# Side-chain swaps in a minibinder against Nocardia MazF

The target is the mRNA interferase MazF from Nocardia, or possibly one domain of it: MTEPAAQGELWRVRTPSGQEFSVIIVDSDAVTRLRPTVLCALVREARDVPPSLELLTVRLPGDYVIAIHELAALPKEYFVARQARLAEGSLEEVKIALRARFDL

The starting design is a 76-residue minibinder: NHRIKFRDFFTPDDDDDPILDPKTLAFLFVLAAGSYPRLQELKNRFKNEQEIIDFLKEEGITTENQLADFAEELEQ

Structure prediction before any mutation:
């Protein structure tokens, strides 16, 4: 069983109710490793994001986006499978979107 | 007219290229289809996730790199 370990990891998560979805870890590596919960951005189909919020999304292939407007702190026990890890360029876009969201 | 390849979004490690579970591979297949028109045509023939899982199993595709290689070869 692996654990969330790094910013930019793509994970399948499962809630206690059995709902499954994919998330991108946005916490730093150190925070991710130290905390029992991990701050994540939801992965959504692009068509499900209101046009007014598109500036807070980062593109993935297949008409999916990383929704930087939908952050959730999830318990590590929800993390079922590590699906991939963002390449450096895509992770930089996530960081830019986070800075824009928080006016940093 | 250059397409951004599936590999440009994710960092597959050739040294680590782990065997992935079928649902993960099916999801990555759906994502990859956004980068490769012929893979998208193939994806559109499948009715559901399980048909994608069964196809990938039949083709012997179990890793991210194998999926990316399959998609790139199909495009050639």
């Amino acid at each position: 069983m692996t654990e969330p370990a790094a910013q930019g990891e793509l994970w399948r998560v499962r809630t206690p109710s059995g709902q499954e979805f994919s998330v991108i870890i946005v916490d730093s590596d150190a925070v991710t490793r130290l905390r029992p919960t991990v701050l994540c951005a939801l992965v959504r189909e692009a068509r499900d994001v209101p046009p007014s919020l598109e500036l807070l999304t980062v593109r993935l292939p297949g008409d999916y986006v990383i929704a930087i407007h939908e952050l959730a702190a999830l318990p590590k026990e929800y993390f079922v499978a590590r699906q991939a890890r963002l390449a450096e360029g895509s992770l930089e876009e996530v960081k830019i979107a986070l800075r824009a969201r928080f006016d940093l | 007219n250059h397409r951004i390849k599936f590999r440009d979004f994710f960092t597959p490690d050739d040294d680590d290229d782990p065997i992935l579970d079928p649902k993960t591979l099916a999801f990555l297949f759906v994502l990859a289809a956004g980068s490769y028109p012929r893979l998208q045509e193939l994806k559109n023939r499948f009715k559901n996730e399980q048909e994608i899982i069964d196809f990938l199993k039949e083709e012997g595709i179990t890793t991210e790199n194998q999926l990316a290689d399959f998609a790139e070869e199909l495009e050639q």

The site lies mostly on the target's strands, where Leu10, Leu60, Pro61, Tyr64, Ala84 and Leu86 offer nonpolar surface alongside charged Arg12, Glu20, Arg82 and Arg85. The binder meets it with a loop carrying Phe9, Phe10 and Thr11, and with its first helix.

Every structure here is predicted, and every binding outcome is computed from those models rather than measured. Each trial is compared with the working design, the best variant up to that point.

## Trial 1: K23R

What happens when K23R exchanges one positive side chain for another in the binder's first helix?

Result: Predicted binding is essentially unchanged. Arginine keeps the salt bridge to the target's Glu20 but lies near its Arg12 and Arg14, where like charges may offset any benefit. The starting design stays.

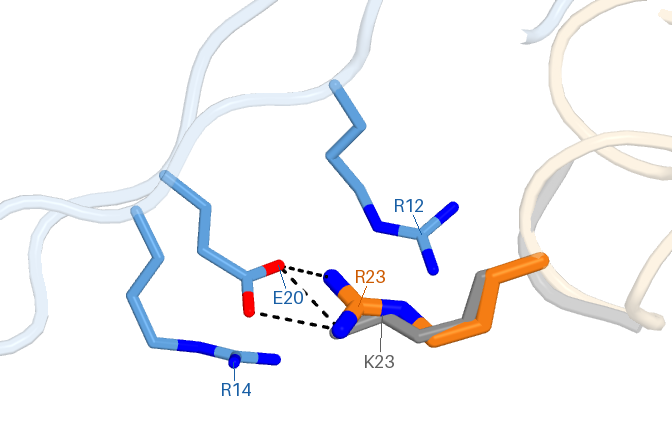
K23R is shown with the old side chain in gray, the new one in orange, and target residues Arg12, Arg14 and Glu20 in blue. The close-ups each come from a single predicted structure, whose polar contacts are dashed; some don't hold up in repeat predictions, and the text doesn't count them.

## Trial 2: T11D and D21Q

How do the loop swaps T11D and D21Q fare together?

Result: They are predicted to diminish binding sharply and are dropped. Binder Thr11 had shared a backbone hydrogen bond with target Arg85, and binder Asp21 a salt bridge with target Arg12. Neutral glutamine cannot supply that charge pair, but the variant has no reliable modelled position, and neither swap can be blamed alone.

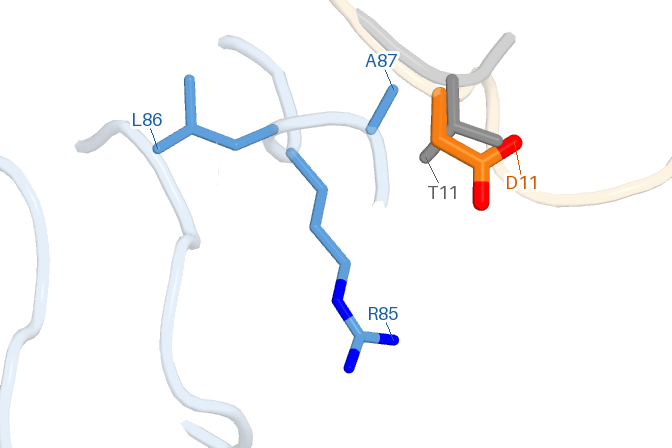
T11D is shown with target residues Arg85, Leu86 and Ala87.

## Trial 3: L20H

What does L20H do in the loop leading to the binder's first helix?

Result: The swap is predicted to boost binding and enters the working design. Leucine only grazed the target's Arg82 and Gln83, and histidine makes no lasting contact. Binder Asp21 gains packing against target Ala81, while binder Thr24 and Phe27 lose contacts. These shifts do not clearly explain the gain.

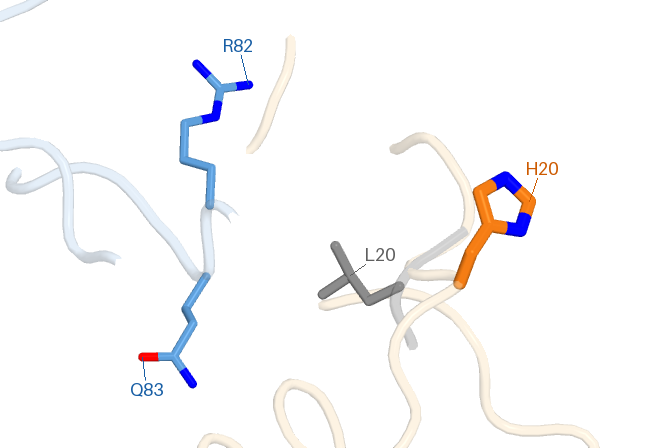
L20H appears beside target residues Arg82 and Gln83.

## Trial 4: D13P

How does the binder's loop respond to D13P?

Result: This swap is predicted to diminish binding, so Asp13 stays. The aspartate formed a salt bridge with target Arg82, whereas proline finds no consistent partner. Giving up that attraction without a local replacement probably accounts for the decline.

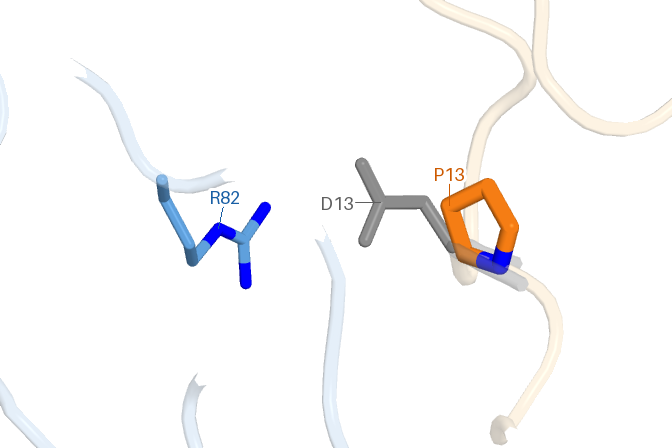
D13P is drawn with target residue Arg82.

## Trial 5: L28I and L31M

What follows when L28I and L31M reshape two nonpolar side chains in the first helix?

Result: Predicted binding diminishes steeply, and both leucines remain. Binder Leu28 brushed the target's Gln83 and Ala84, while Leu31 rested on its Pro61 and Tyr64. Isoleucine branches close to the backbone and may suit the helix less well, but the variant cannot be placed with confidence, leaving the cause open.

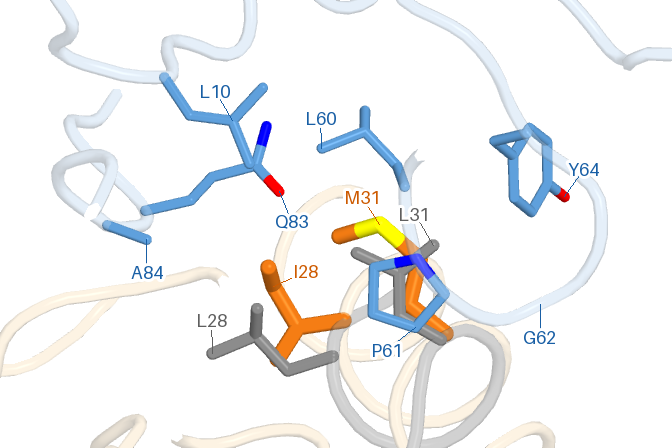
L28I and L31M are shown among target residues including Pro61, Tyr64, Gln83 and Ala84.

## Trial 6: E64F

What is the effect of E64F, which trades an acid for an aromatic ring in the binder's fourth helix?

Result: A boost in binding is predicted, and Phe64 is carried forward. Glutamate lay at the fringe of the target's Gln83 and Ala84, and the ring makes no persistent contact. The benefit may be indirect: binder Thr11 gains a hydrogen bond to the backbone of target Leu86, and binder Val30 meets target Tyr64, although binder Phe9 loses some contacts.

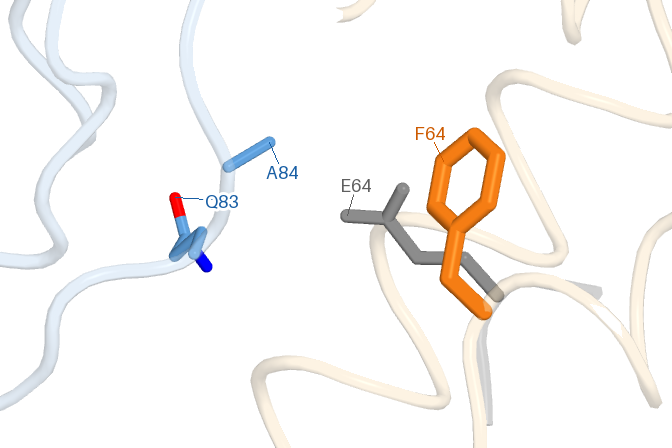
E64F appears with target residues Gln83 and Ala84.

## Trial 7: D13P

How does D13P fare in the binder that carries Phe64?

Result: Here it is predicted to boost binding, and it joins the working design. Asp13 had no regular partner in this background, and proline now packs against the target's Arg82, Gln83 and Ala84. Binder Ile4 also reaches target Arg59 and Pro61, while some contacts elsewhere lapse. Unlike in trial 4, proline gains packing and sacrifices no salt bridge, which may explain the reversal.

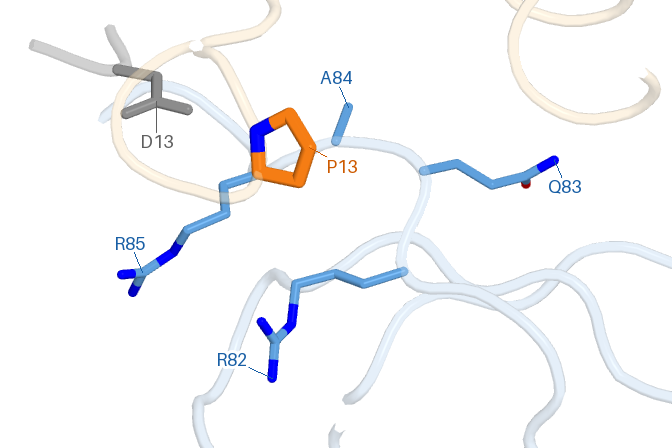
D13P is shown with target residues Arg82 through Arg85, the old binder superimposed on the new pose.

## Trial 8: F6P

What comes of F6P, a proline placed near the binder's amino terminus?

Result: It is predicted to diminish binding greatly and is set aside. Phe6 only skimmed target Pro61, and proline holds no contact. Nearby, binder Ile4 loses target Arg59, and binder Phe9 loses target Val58 and Ile66, suggesting that position 6 helps shape the loop for its neighbours.

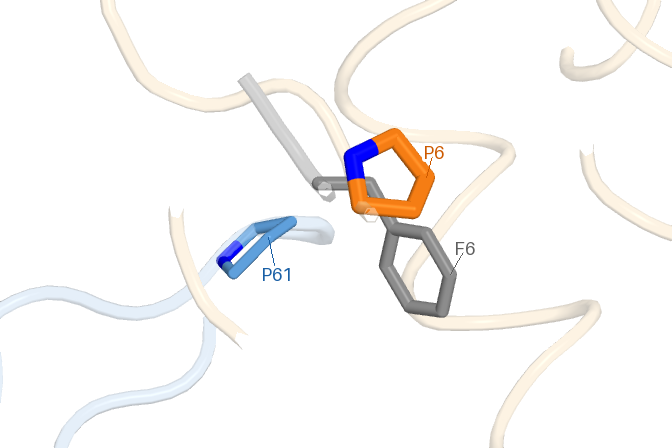
F6P is drawn beside target residue Pro61.

## Trial 9: F10V and T24N

What happens with F10V in the loop and T24N in the first helix?

Result: The pair is predicted to diminish binding severely, and neither is kept. Binder Phe10 nestled among the target's Leu10, Leu60, Pro61, Ala84 and Leu86, while Thr24 leaned on its Gln83. Valine is probably too small to replace the ring, though the modelled complex is uncertain and the two effects cannot be separated.

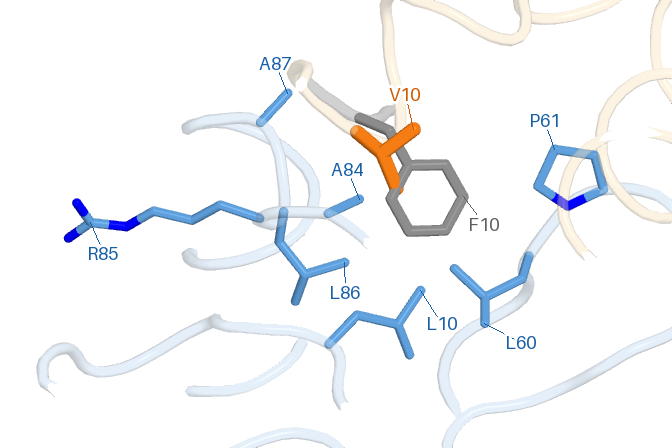
F10V is shown among target residues including Leu10, Leu60, Pro61, Ala84 and Leu86.

## Trial 10: P13Q and L28Y

How does the binder take the loop swap P13Q combined with the helix swap L28Y?

Result: Modelled binding is much diminished, so the working design stands. Binder Pro13 covered the target's Arg82, Gln83 and Ala84, and Leu28 lightly touched the last two. Glutamine may loosen the loop and tyrosine may crowd the same patch, but no dependable pose supports either idea.

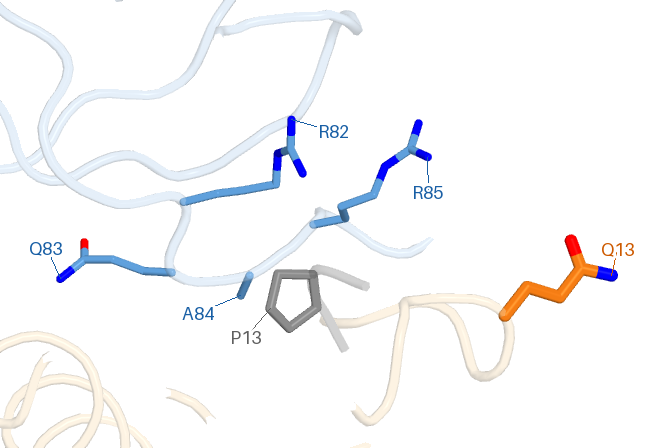
P13Q appears with target residues Arg82 through Arg85, the variant overlaid on the earlier design's pose.

## Trial 11: I4K, F9Y and L31M

What do I4K and F9Y in the loop do alongside L31M in the first helix?

Result: Together they are predicted to boost binding, and all are adopted. Binder position 4 trades packing on target Arg59 and Pro61 for a salt bridge with Glu93. Binder Tyr9 packs less widely than phenylalanine but keeps the target's Arg59, Leu60 and Pro61 and the backbone hydrogen bond to Ala87. Binder Met31 reaches target Pro61 as well as Tyr64. The new charge pair plausibly helps, but its share is unknown.

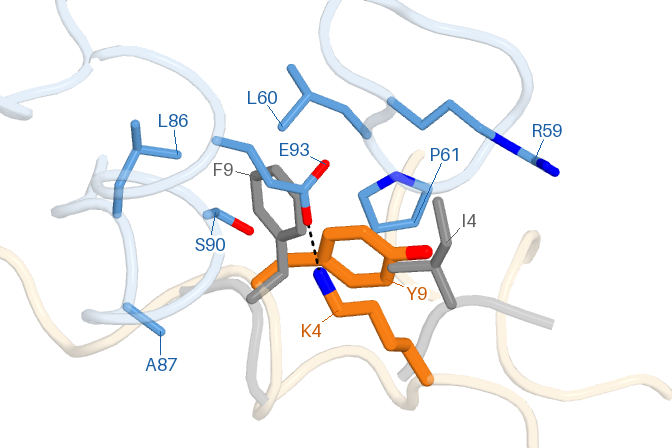
I4K and F9Y are shown with target residues including Arg59, Leu60, Pro61, Ala87 and Glu93.

## Trial 12: K4R

Does the kind of positive side chain matter when K4R alters the binder's loop?

Result: Predicted binding holds level, and Lys4 stays. Arginine preserves the salt bridge to target Glu93 and adds a hydrogen bond to Ser90. The charge they share seems to matter more than that extra bond.

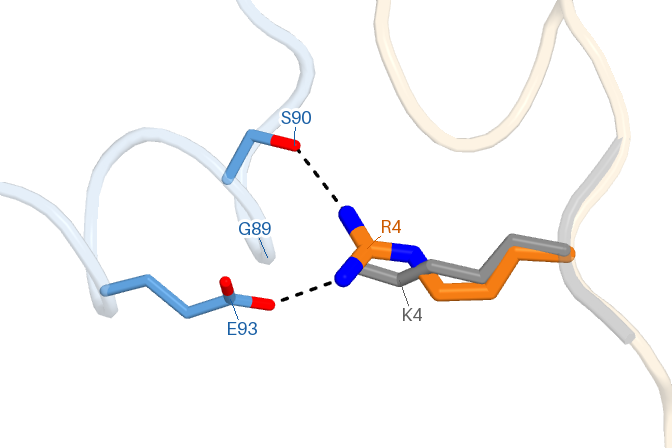
K4R is drawn with target residues Gly89, Ser90 and Glu93.

## Trial 13: P12A and M31L

What if P12A changes the loop while M31L returns leucine to the first helix?

Result: The combination is predicted to diminish binding markedly and is discarded. Binder position 12 scarcely meets target Arg85 either way, and position 31 keeps target Tyr64 but loses Pro61. Contacts shift elsewhere too, with binder Asp21 losing its salt bridge to target Arg12. A more flexible loop could be responsible, but P12A is not tested alone.

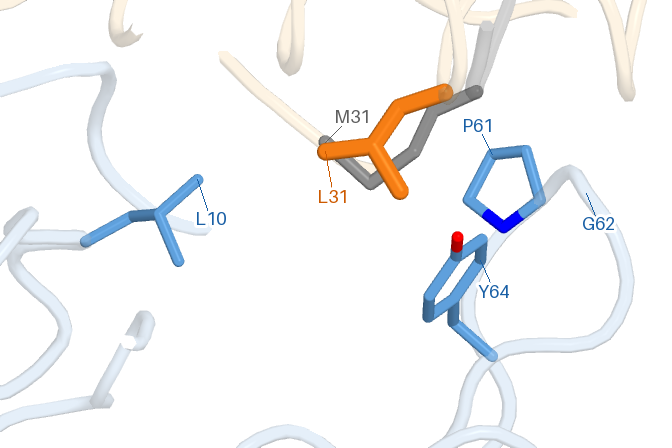
M31L appears with target residues Leu10, Pro61, Gly62 and Tyr64.

## Trial 14: F10V, P13V and L28H

How do two loop valines, F10V and P13V, combine with L28H in the first helix?

Result: They are predicted to diminish binding heavily, and none is retained. Binder Val10 only brushes the nonpolar patch that phenylalanine covered, and Val13 keeps target Arg82 and Ala84 but loses Gln83. Binder His28 gains a hydrogen bond to the Gln83 backbone. Lost aromatic packing is a likely contributor, consistent with trial 9, although both trials include other swaps.

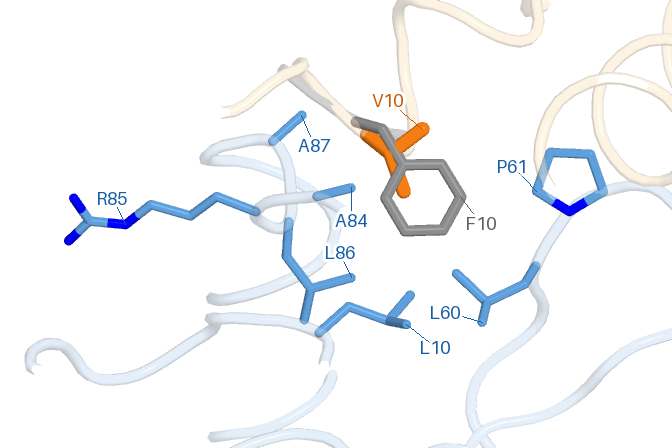
F10V is drawn against target residues including Leu10, Leu60, Ala84 and Leu86.

## Trial 15: D21L

What does D21L do by placing a nonpolar side chain just before the binder's first helix?

Result: Binding is predicted to diminish substantially, so Asp21 remains. Leucine packs against the target's Val80 and Ala81 but forfeits the salt bridge to its Arg12. Binder Asp14 also loses its bridge to target Arg82. The added packing apparently cannot replace these charge pairs.

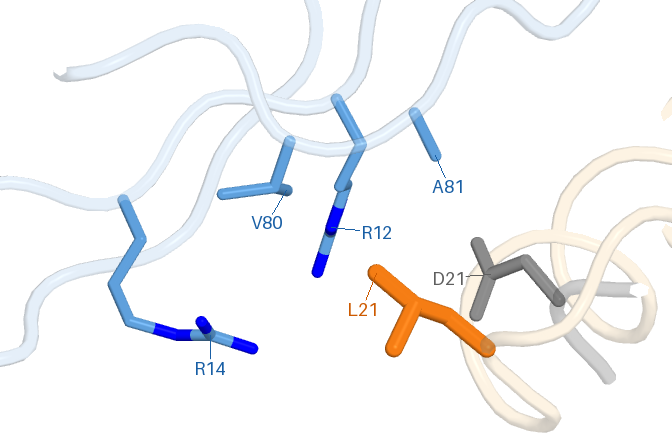
D21L is shown with target residues Arg12, Arg14, Val80 and Ala81.

## Trial 16: T11I

What changes when T11I removes a hydroxyl group from the binder's loop?

Result: Predicted binding stays about the same, and Thr11 is kept. Isoleucine maintains the backbone hydrogen bond with target Arg85 and packs on that residue as well as Ala87. A bond made by the main chain may explain why either side chain serves.

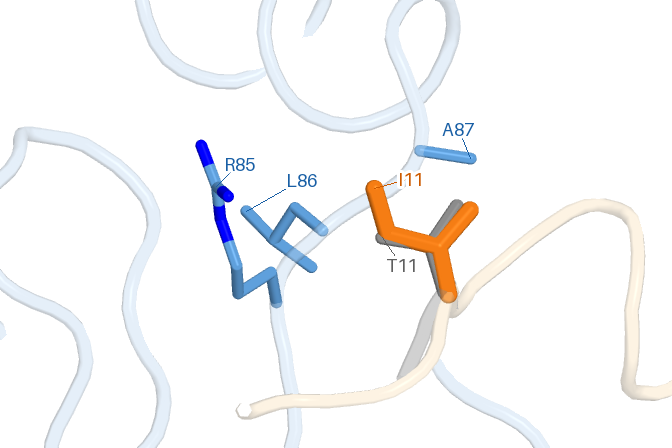
T11I appears beside target residues Arg85, Leu86 and Ala87.

## Trial 17: V30I

How does V30I, a small enlargement in the binder's first helix, affect binding?

Result: The prediction hardly moves, leaving Val30 in place. Both side chains just skim the target's Gly62 and Tyr64, so the extra carbon seems to find little to pack against.

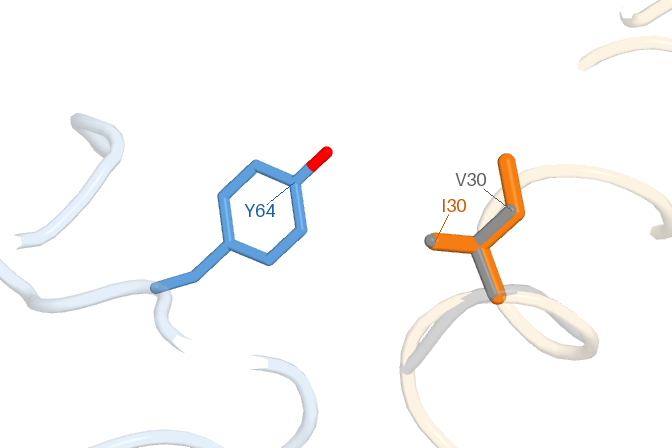
V30I is drawn with target residue Tyr64.

## Trial 18: R7W, Y9E and T24W

What is the outcome of R7W and Y9E in the loop with T24W in the first helix?

Result: The set is predicted to diminish binding sharply and is not adopted. Binder Arg7 grazed target Ala87, Tyr9 lay across the target's Arg59, Leu60 and Pro61, and Thr24 hydrogen-bonded to its Gln83. Glutamate may suit that partly nonpolar surface poorly, and tryptophan may be too bulky at position 24. Without a trustworthy pose, both remain conjectures.

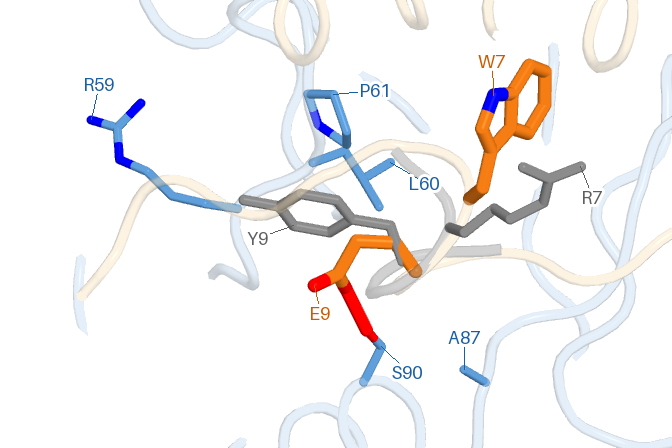
R7W and Y9E are shown with target residues Arg59, Leu60, Pro61, Ala87 and Ser90.

## Trial 19: H20L and M31L

What happens when H20L and M31L restore two of the binder's starting leucines?

Result: The pair is predicted to boost binding and is kept. Binder Leu20 lightly touches target Arg82 and Gln83, where histidine had no stable contact, and Leu31 matches methionine's packing on target Pro61 and Tyr64. Target Arg85 gains a backbone hydrogen bond with binder Pro13 and a salt bridge with Asp14, while binder Thr24 moves its hydrogen bond from target Gln83 to Arg12. Set beside trials 3 and 13, this suggests that the value of these swaps depends on the surrounding sequence.

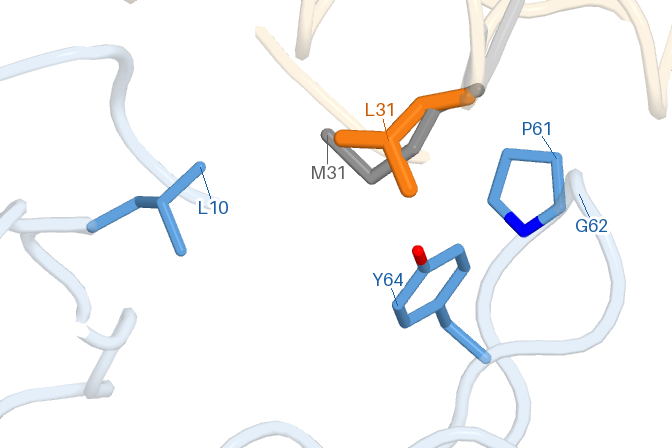
M31L is shown among target residues Leu10, Pro61, Gly62 and Tyr64.

## The resulting design

The best design overall comes from trial 19: NHRKKFRDYFTPPDDDDPILDPKTLAFLFVLAAGSYPRLQELKNRFKNEQEIIDFLKEEGITTFNQLADFAEELEQ

It differs from the start by I4K, F9Y, D13P and E64F. Its predicted binding is far better, and its interface is modelled with confidence.

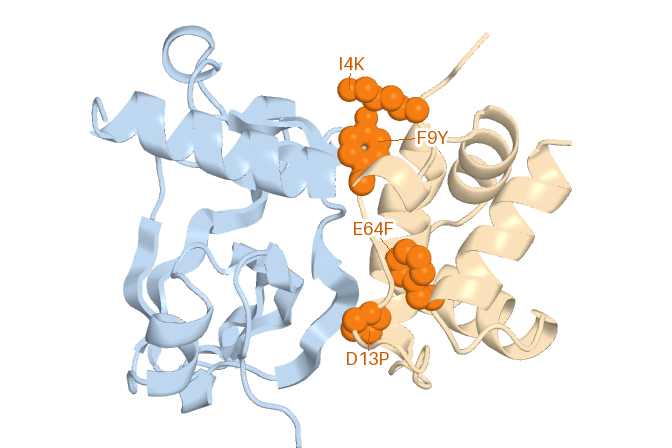
The whole final complex is shown with the target in pale blue, the binder in pale orange, and side chains that differ from the start as orange spheres.

## What does this target want from a binder?

The predictions favor aromatic rings at binder positions 9 and 10, covering the target's nonpolar patch around Leu60 and Pro61. Backbone hydrogen bonds from positions 9 and 11 fasten this loop to target Ala87 and Arg85. From the first helix, Phe27 and a nonpolar side chain at position 31 cover target Tyr64. Proline is favored at binder position 13 once Phe64 is present, and both touch target Ala84 in the final model.

Around this core, the predictions favor complementary charges: binder Asp21 for target Arg12, Asp14 for Arg82 and Arg85, and lysine or arginine at position 23 for Glu20. Either positive residue also serves at position 4, though its bridge to target Glu93 is not among the final contacts. Small, polar Thr24 fits beside the target's Arg12 and Gln83.

The clearest swaps to avoid are D21L and F6P, each predicted to be very costly alone. Combined swaps also argue, less directly, against shrinking Phe10, making position 9 acidic or replacing Pro12. Even lightly touching binder residues can matter, so each swap is best judged in the design that will carry it.